Engineer: The target is the putative helix-turn-helix protein, YlxM / p13 like, from Selenomonas: MNQKSKDARSQLKRATRREFERLVYEAMLTPMQEHIIRLHIVKDVSVPIIAMRMALSETTVRNNLAAIYDKVAKI

The starting antibody Fv, with its heavy chain (HC) and light chain (LC) each numbered sequentially, is: VH: EVQLVESGGGLVQPGGSLRLSCAASGFSSDDPGMHWVRQAPGQGLEWVAYIDTDEGFTSYADSVKGRFTISADTSKNTAYLQMNSLRAEDTAVYYCARLPYTGDPKNLRSGLAYWGQGTLVTVSS VL: DIQMTQSPSSLSASVGDRVTITCRASQSTDSYLAWYQQKPGKAPKLLIYSDTTLQSGVPSRFSGSRSGTDFTLTISSLQPEDFATYYCQQQGSDSPSLTFGQGTKVEIK

Predicted structure:
């Protein structure tokens, strides 16, 4: 994960609820991506558990997390 | 004990509607997801829909998108499948099914361990 | 999304035979493949999850294995109660979904 994505992840983790919702809205995430990022950042759910809960592969969850962080970094 | 009980199946004409229920009991509060899986007579298993009851996130098989709606009432531990614009090919036994546990990263279980008995939906003129 | 090709569609075997059923995924997957047994008029029963892990209460004659995109269910010595239809199941890659194999009916020879 590059530094811009690490910064975006950190920004999301440190965000207030209001800031998090603004970032998610402005990043123009898909509904699936919104659900993934809320599980991972807000509820602190691990990638393996997200994959299992959402009937997705771990690779798909990781790829979508990377895409989410890239979208947030471009705000 | 852990139980899933489907209800609401029956005979309906093409273009009609039907609502299925799946009542759950004996589950831990950490078990938020519910799947519907169907099986046409003499055929294999086909996944239909999923709901994450914690946030209400849903996903549907392409064959039912726009016609079926999955929902949940967590106060009743019940999931629903609203089926509209029914077609003959929707004739099947409908099962609800759940993962056994989703919250412990040290004990990941990826299979549908709990199934109801099924409820038959027949779509026929 | 991932397609699962299950083979054979049916087989005939005798009590005591070693039985092998294969599912092949259309692309590389994670370790989440499940195997189910289904008898007529009954709901499916989970046998194996996470490719190789036996569900509680499942006899040790059942085993699962993986080689690349090929997943195998093996019954080391077929018993009378094992005559059933078997399904593999994988998770989605493009969107949340479950995909079942077409099934393998195991019949008495």
């Amino acid at each position: 994960m590059n530094q811009k994505s690490k910064d975006a992840r950190s920004q999301l983790k440190r965000a207030t609820r209001r800031e998090f919702e603004r970032l998610v809205y402005e990043a123009m995430l898909t509904p699936m991506q919104e659900h993934i990022i809320r599980l991972h950042i807000v509820k602190d759910v691990s990638v393996p558990i997200i994959a299992m809960r959402m009937a997705l592969s771990e690779t798909t969850v990781r790829n979508n997390l990377a895409a989410i962080y890239d979208k947030v970094a471009k705000i | 004990e852990v139980q899933l009980v489907e209800s609401g199946g029956g005979l309906v004409q093409p273009g009609g509607s039907l609502r299925l229920s799946c009542a759950a009991s004996g589950f831990s509060s950490d078990d938020p997801g519910m799947h519907w899986v169907r099986q046409a007579p003499g055929q294999g298993l086909e996944w239909v829909a999923y709901i994450d009851t914690d946030e209400g996130f849903t996903s549907y098989a392409d064959s039912v998108k726009g016609r079926f709606t999955i929902s949940a009432d967590t106060s009743k531990n019940t999931a629903y499948l609203q089926m509209n614009s029914l077609r003959a090919e929707d004739t099947a036994v409908y099962y609800c099914a759940r993962l056994p546990y989703t919250g412990d990263p040290k004990n990941l279980r990826s299979g549908l361990a709990y199934w109801g008995q099924g409820t038959l939906v027949t779509v026929s003129s | 999304d991932i397609q699962m090709t299950q083979s054979p569609s049916s087989l005939s075997a005798s009590v005591g035979d070693r039985v092998t059923i294969t599912c092949r995924a259309s692309q590389s997957t994670d370790s989440y493949l499940a195997w189910y047994q289904q008898k007529p008029g009954k709901a499916p029963k989970l046998l194996i999850y996470s490719d190789t892990t036996l569900q509680s209460g499942v006899p040790s004659r059942f085993s699962g294995s993986r080689s690349g995109t090929d997943f195998t269910l093996t019954i080391s010595s077929l018993q009378p109660e094992d005559f059933a239809t078997y399904y593999c199941q994988q998770q989605g890659s493009d969107s949340p979904s479950l995909t079942f194999g077409q099934g393998t009916k195991v019949e008495i020879k």

Analyst: Every structure and binding outcome we discuss is computed, and none is measured.

Engineer: The first candidate is HC S110L, in CDR-H3, where the serine only grazes target M52. How does leucine fare?

Analyst: It scores below the starting design, which remains our reference. Leucine makes no more of target M52 than serine does. HC P105 gains packing on target I49, so the contacts don't explain the drop.

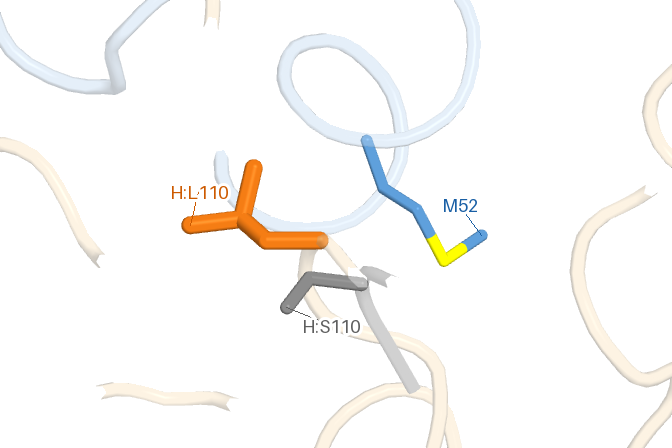
HC S110L beside target M52, with the old side chain gray, the new one orange and target residues blue. Each close-up shows one of several predicted models, with close polar atoms joined by dashes; the discussion ignores those that don't recur across predictions.

Engineer: LC G92, in CDR-L3, forms backbone-to-backbone hydrogen bonds with target A55 and S57. What about LC G92K?

Analyst: That is a large predicted loss. The complex has no reliable pose, so I can only infer that this close backbone pairing leaves little room for lysine.

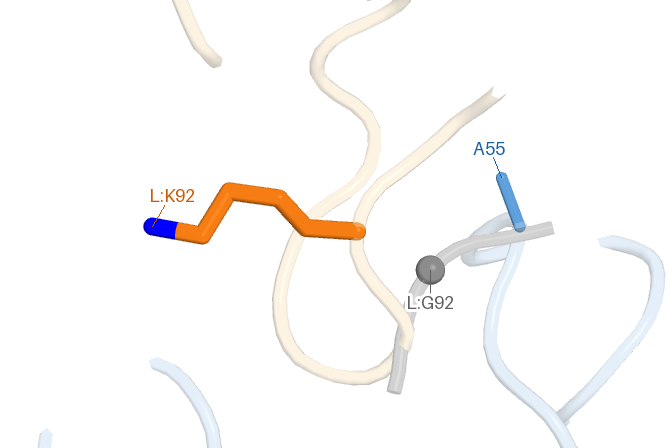
LC G92K, shown with target A55.

Engineer: And LC G92S, a smaller side chain at that same backbone pairing?

Analyst: It is inferior by the score, though less severely. The bond to target S57 survives, but the one to A55 goes. LC Q91 also loses its packing on target L56, and LC P96 on target M54. Both replacements suggest that the loop depends on glycine's small size or backbone freedom.

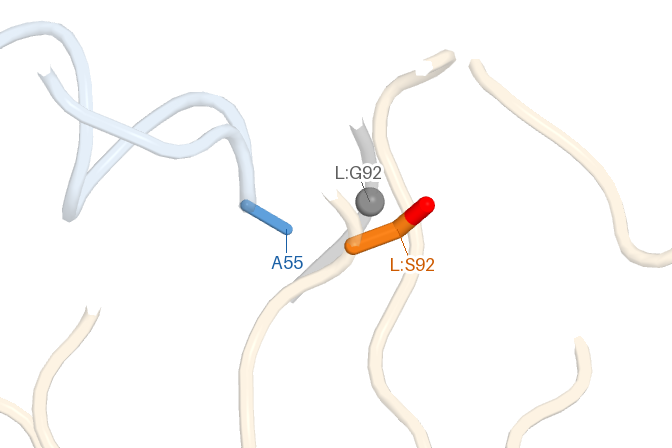
LC G92S, shown with target A55.

Engineer: HC E55, in CDR-H2, rests against target R38. What does HC E55Y do?

Analyst: It scores above the reference and takes its place. Tyrosine keeps the contact with target R38 and adds H35, L39 and K43. Its broad ring probably covers this helical face better than glutamate can, since even arginine and lysine offer nonpolar stems to lie against.

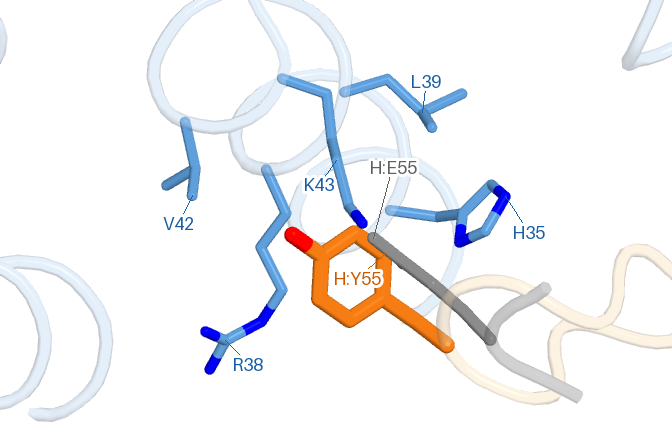
HC E55Y among target H35, R38, L39, V42 and K43.

Engineer: LC S97, in CDR-L3, pairs its backbone with that of target A55. How does LC S97I compare?

Analyst: The score is about level, and the mutation is not kept. Isoleucine loses that hydrogen bond and only brushes target A55, while LC S93 gains a bond to target S57 and LC D94 to target T60. These changes may cancel out.

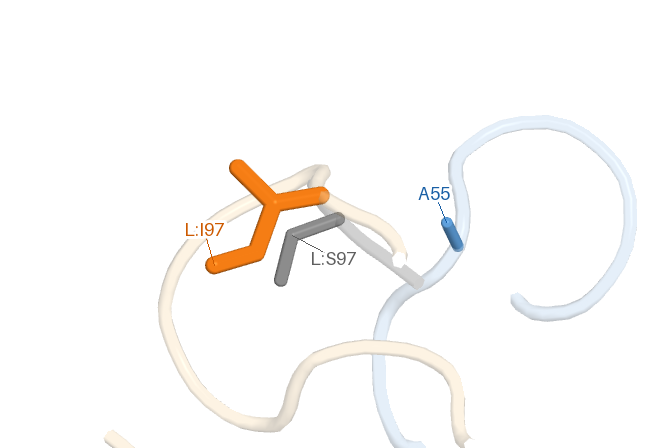
LC S97I next to target A55.

Engineer: LC D30, in CDR-L1, hydrogen-bonds to target T59 and the backbone of E58, and forms a salt bridge with target R62. It also lies against E58, a like charge. What happens with LC D30Y?

Analyst: There is essentially no predicted change, so aspartate stays. Tyrosine gives up those polar contacts and leans on target S57. Relief from charge repulsion may offset the lost bonds.

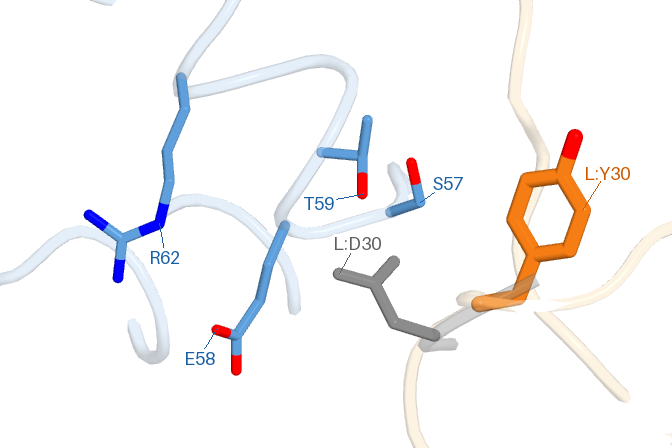
LC D30Y with target S57, E58, T59 and R62.

Engineer: HC R109, in CDR-H3, has only a glancing contact with target M52. What about HC R109Q?

Analyst: It roughly ties with the reference and is set aside. Glutamine is just as peripheral to target M52, although LC Y32 picks up a hydrogen bond to target E58. The arginine's charge seems to contribute little.

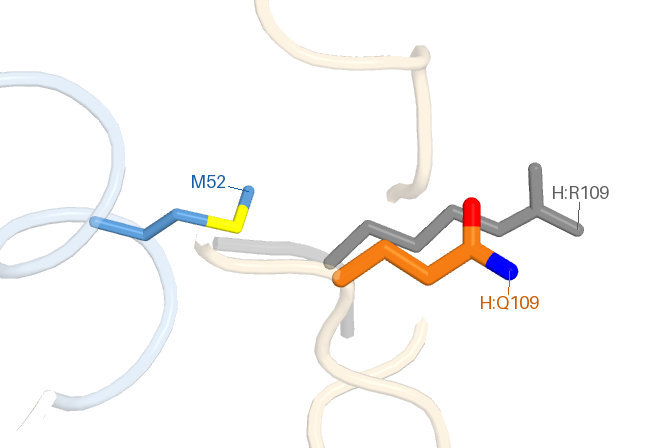
HC R109Q near target M52.

Engineer: LC P96, in CDR-L3, sits against target M32, M54 and L56. How does LC P96M do?

Analyst: It scores far below the reference, with no dependable pose to read contacts from. Methionine is nonpolar like this patch, so proline's compact shape or its restraint on the loop is probably what matters.

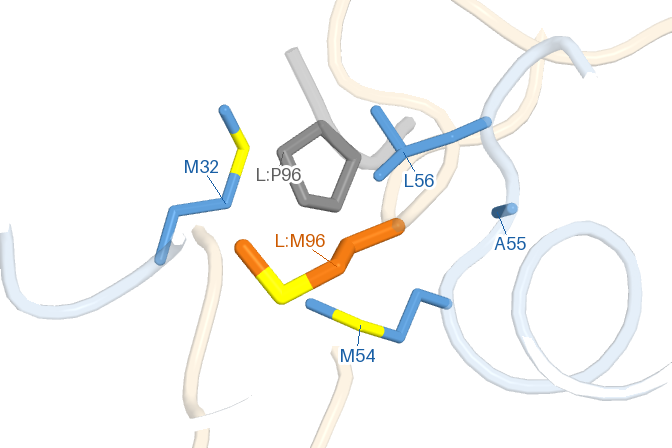
LC P96M laid onto the earlier design's pose, with target M32, M54, A55 and L56.

Engineer: HC D52, in CDR-H2, touches target H35 and forms a salt bridge with target R53. What follows from HC D52Q?

Analyst: A large predicted loss follows, and the binder's placement becomes uncertain. Glutamine both removes the charge and lengthens the side chain, so either could be responsible.

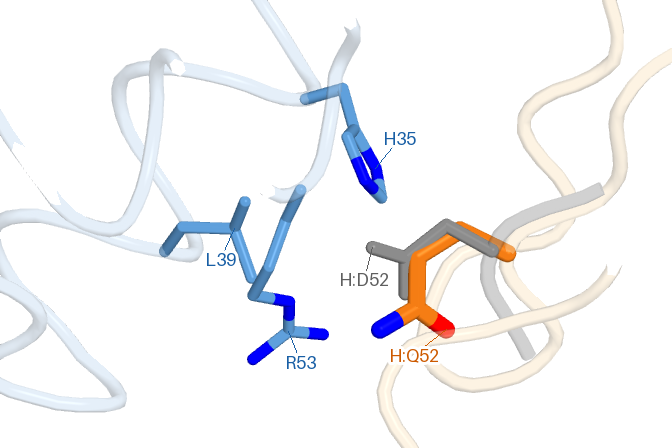
HC D52Q laid onto the earlier design's pose, with target H35, L39 and R53.

Engineer: And HC D52N, at the same spot by target H35 and R53?

Analyst: It too is far inferior by the score, again without a trustworthy pose. Asparagine is nearly aspartate's size but neutral, which points to the charge pairing with target R53 as what both amides lack.

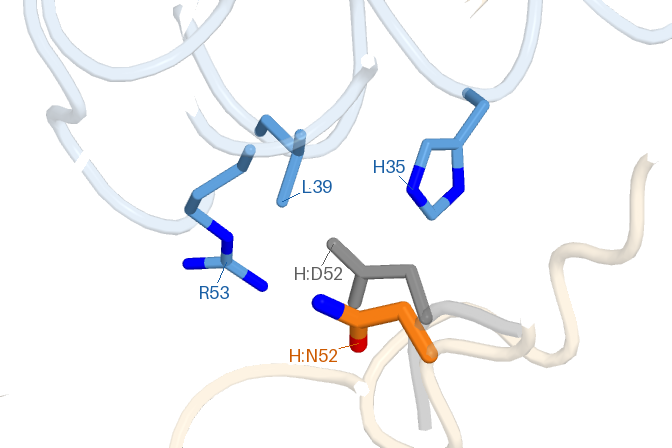
HC D52N laid onto the earlier design's pose, with target H35, L39 and R53.

Engineer: Back at LC D30, with its contacts to target E58, T59 and R62, what does LC D30Q give?

Analyst: It scores about the same, leaving the reference as it is. Glutamine keeps a hydrogen bond to target T59, and LC Y32 gains one to target E58. As with tyrosine, losing an attraction and a repulsion together may be an even trade.

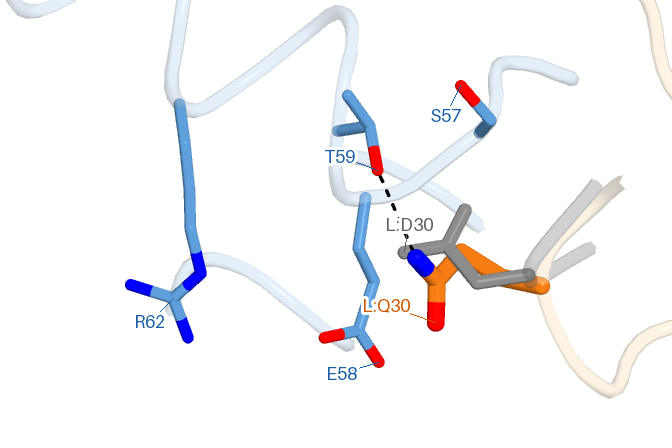
LC D30Q with target S57, E58, T59 and R62.

Engineer: HC G103, in CDR-H3, makes no consistent contact with the target. What about HC G103R?

Analyst: That is a predicted gain, and the reference now carries it alongside HC Y55. Arginine hydrogen-bonds to the backbone of target K43 and D44. Its length likely lets it reach carbonyl oxygens exposed where the helix ends. Elsewhere, LC S93 gains a backbone bond with target S57, and LC D94 bonds to target T60.

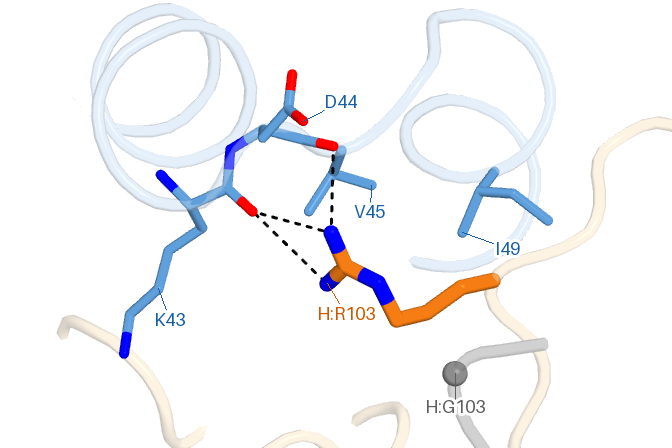
HC G103R with target K43, D44, V45 and I49.

Engineer: HC Y101, in the same loop, also has no lasting target contact. How does HC Y101F fare?

Analyst: The score hardly moves, so tyrosine is retained. Phenylalanine doesn't engage the target either, and HC F57 loses its packing on target P31. The hydroxyl appears dispensable.

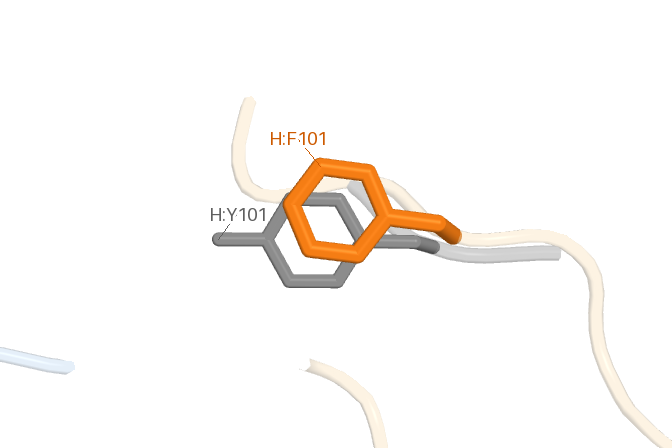
HC Y101F, with no target residue close enough to draw.

Engineer: HC D104, also in CDR-H3, just skims target I49. What is the effect of HC D104G?

Analyst: This candidate scores below the reference. Glycine holds no contact of its own, HC R103 loses its bonds to target K43 and D44, and HC P105 comes off target P48. Aspartate may help shape the loop for its neighbours, whereas glycine could loosen it.

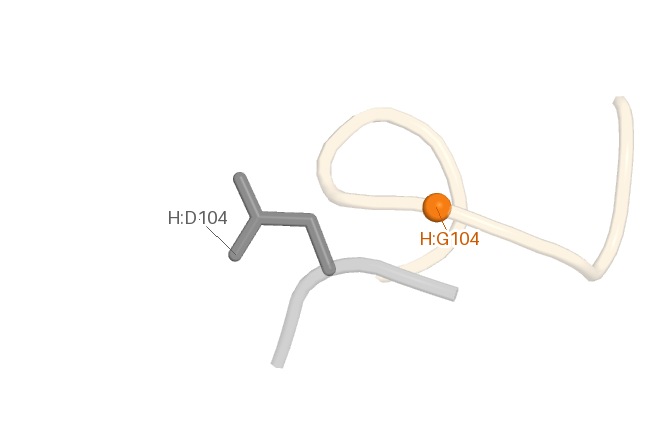
HC D104G, with no target residue close enough to draw.

Engineer: HC G33, in CDR-H1, has no stable contact with the target. What does HC G33V do?

Analyst: It is superior by the score and becomes the reference. Valine packs against target R53, plausibly filling space beside its salt bridge with HC D52. HC Y50 shifts its hydrogen bond from the backbone of target R53 to that of M54, LC Y32 gains contacts with target P48 and A51, and HC D54 leaves target L39. Part of the benefit may come from this resettling.

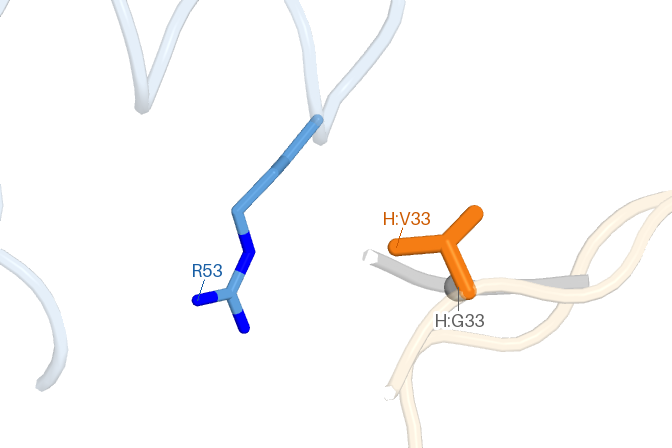
HC G33V beside target R53.

Engineer: HC Y55 lies across target H35, R38, L39 and K43. What if HC Y55E restores the glutamate in this background?

Analyst: The result is a predicted loss, so tyrosine stays. Glutamate touches only target R38, forming a salt bridge. LC P96 gains packing on target M54, but HC Y50, HC P105 and LC S31 lose contacts with target M54, S46 and S57, respectively. Broad coverage of this helix seems worth more than the charge pair.

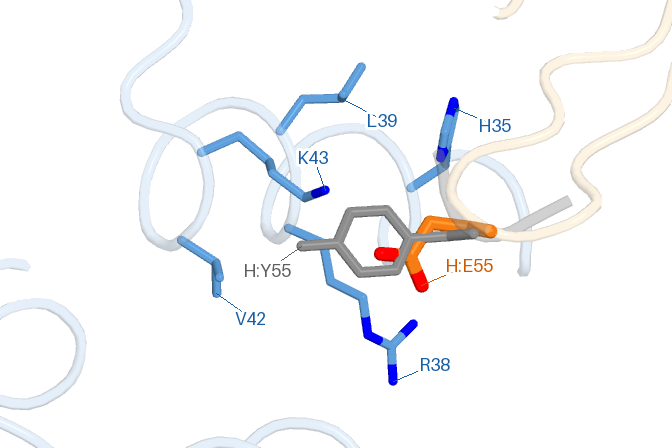
HC Y55E among target H35, R38, L39, V42 and K43.

Engineer: Which design is best overall?

Analyst: The one with HC G33V, E55Y and G103R scores far above the start and has a confidently predicted interface: VH: EVQLVESGGGLVQPGGSLRLSCAASGFSSDDPVMHWVRQAPGQGLEWVAYIDTDYGFTSYADSVKGRFTISADTSKNTAYLQMNSLRAEDTAVYYCARLPYTRDPKNLRSGLAYWGQGTLVTVSS VL: DIQMTQSPSSLSASVGDRVTITCRASQSTDSYLAWYQQKPGKAPKLLIYSDTTLQSGVPSRFSGSRSGTDFTLTISSLQPEDFATYYCQQQGSDSPSLTFGQGTKVEIK

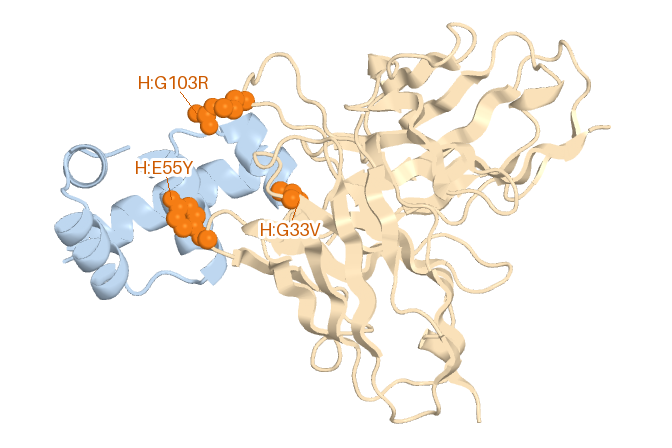
The whole final complex, with the target pale blue, the binder pale orange and the side chains that differ from the start as orange spheres.

Engineer: What does this target want from a binder?

Analyst: The predictions favor surrounding target R53 with aspartate at HC 52 and a compact nonpolar side chain, valine, at HC 33. They favor tyrosine's ring at HC 55 against the target helix from H35 to K43, and a long hydrogen-bond donor, arginine, at HC 103 by that helix's end. In CDR-L3, they prefer glycine at LC 92 for backbone pairing with target A55 and S57, and proline at LC 96 against target M32 and L56.

They argue against neutral amides at HC 52, added bulk at LC 92 or HC 110, methionine at LC 96, and glycine at HC 104. LC 30, LC 97, HC 101 and HC 109 tolerate the replacements tried, but without a predicted gain.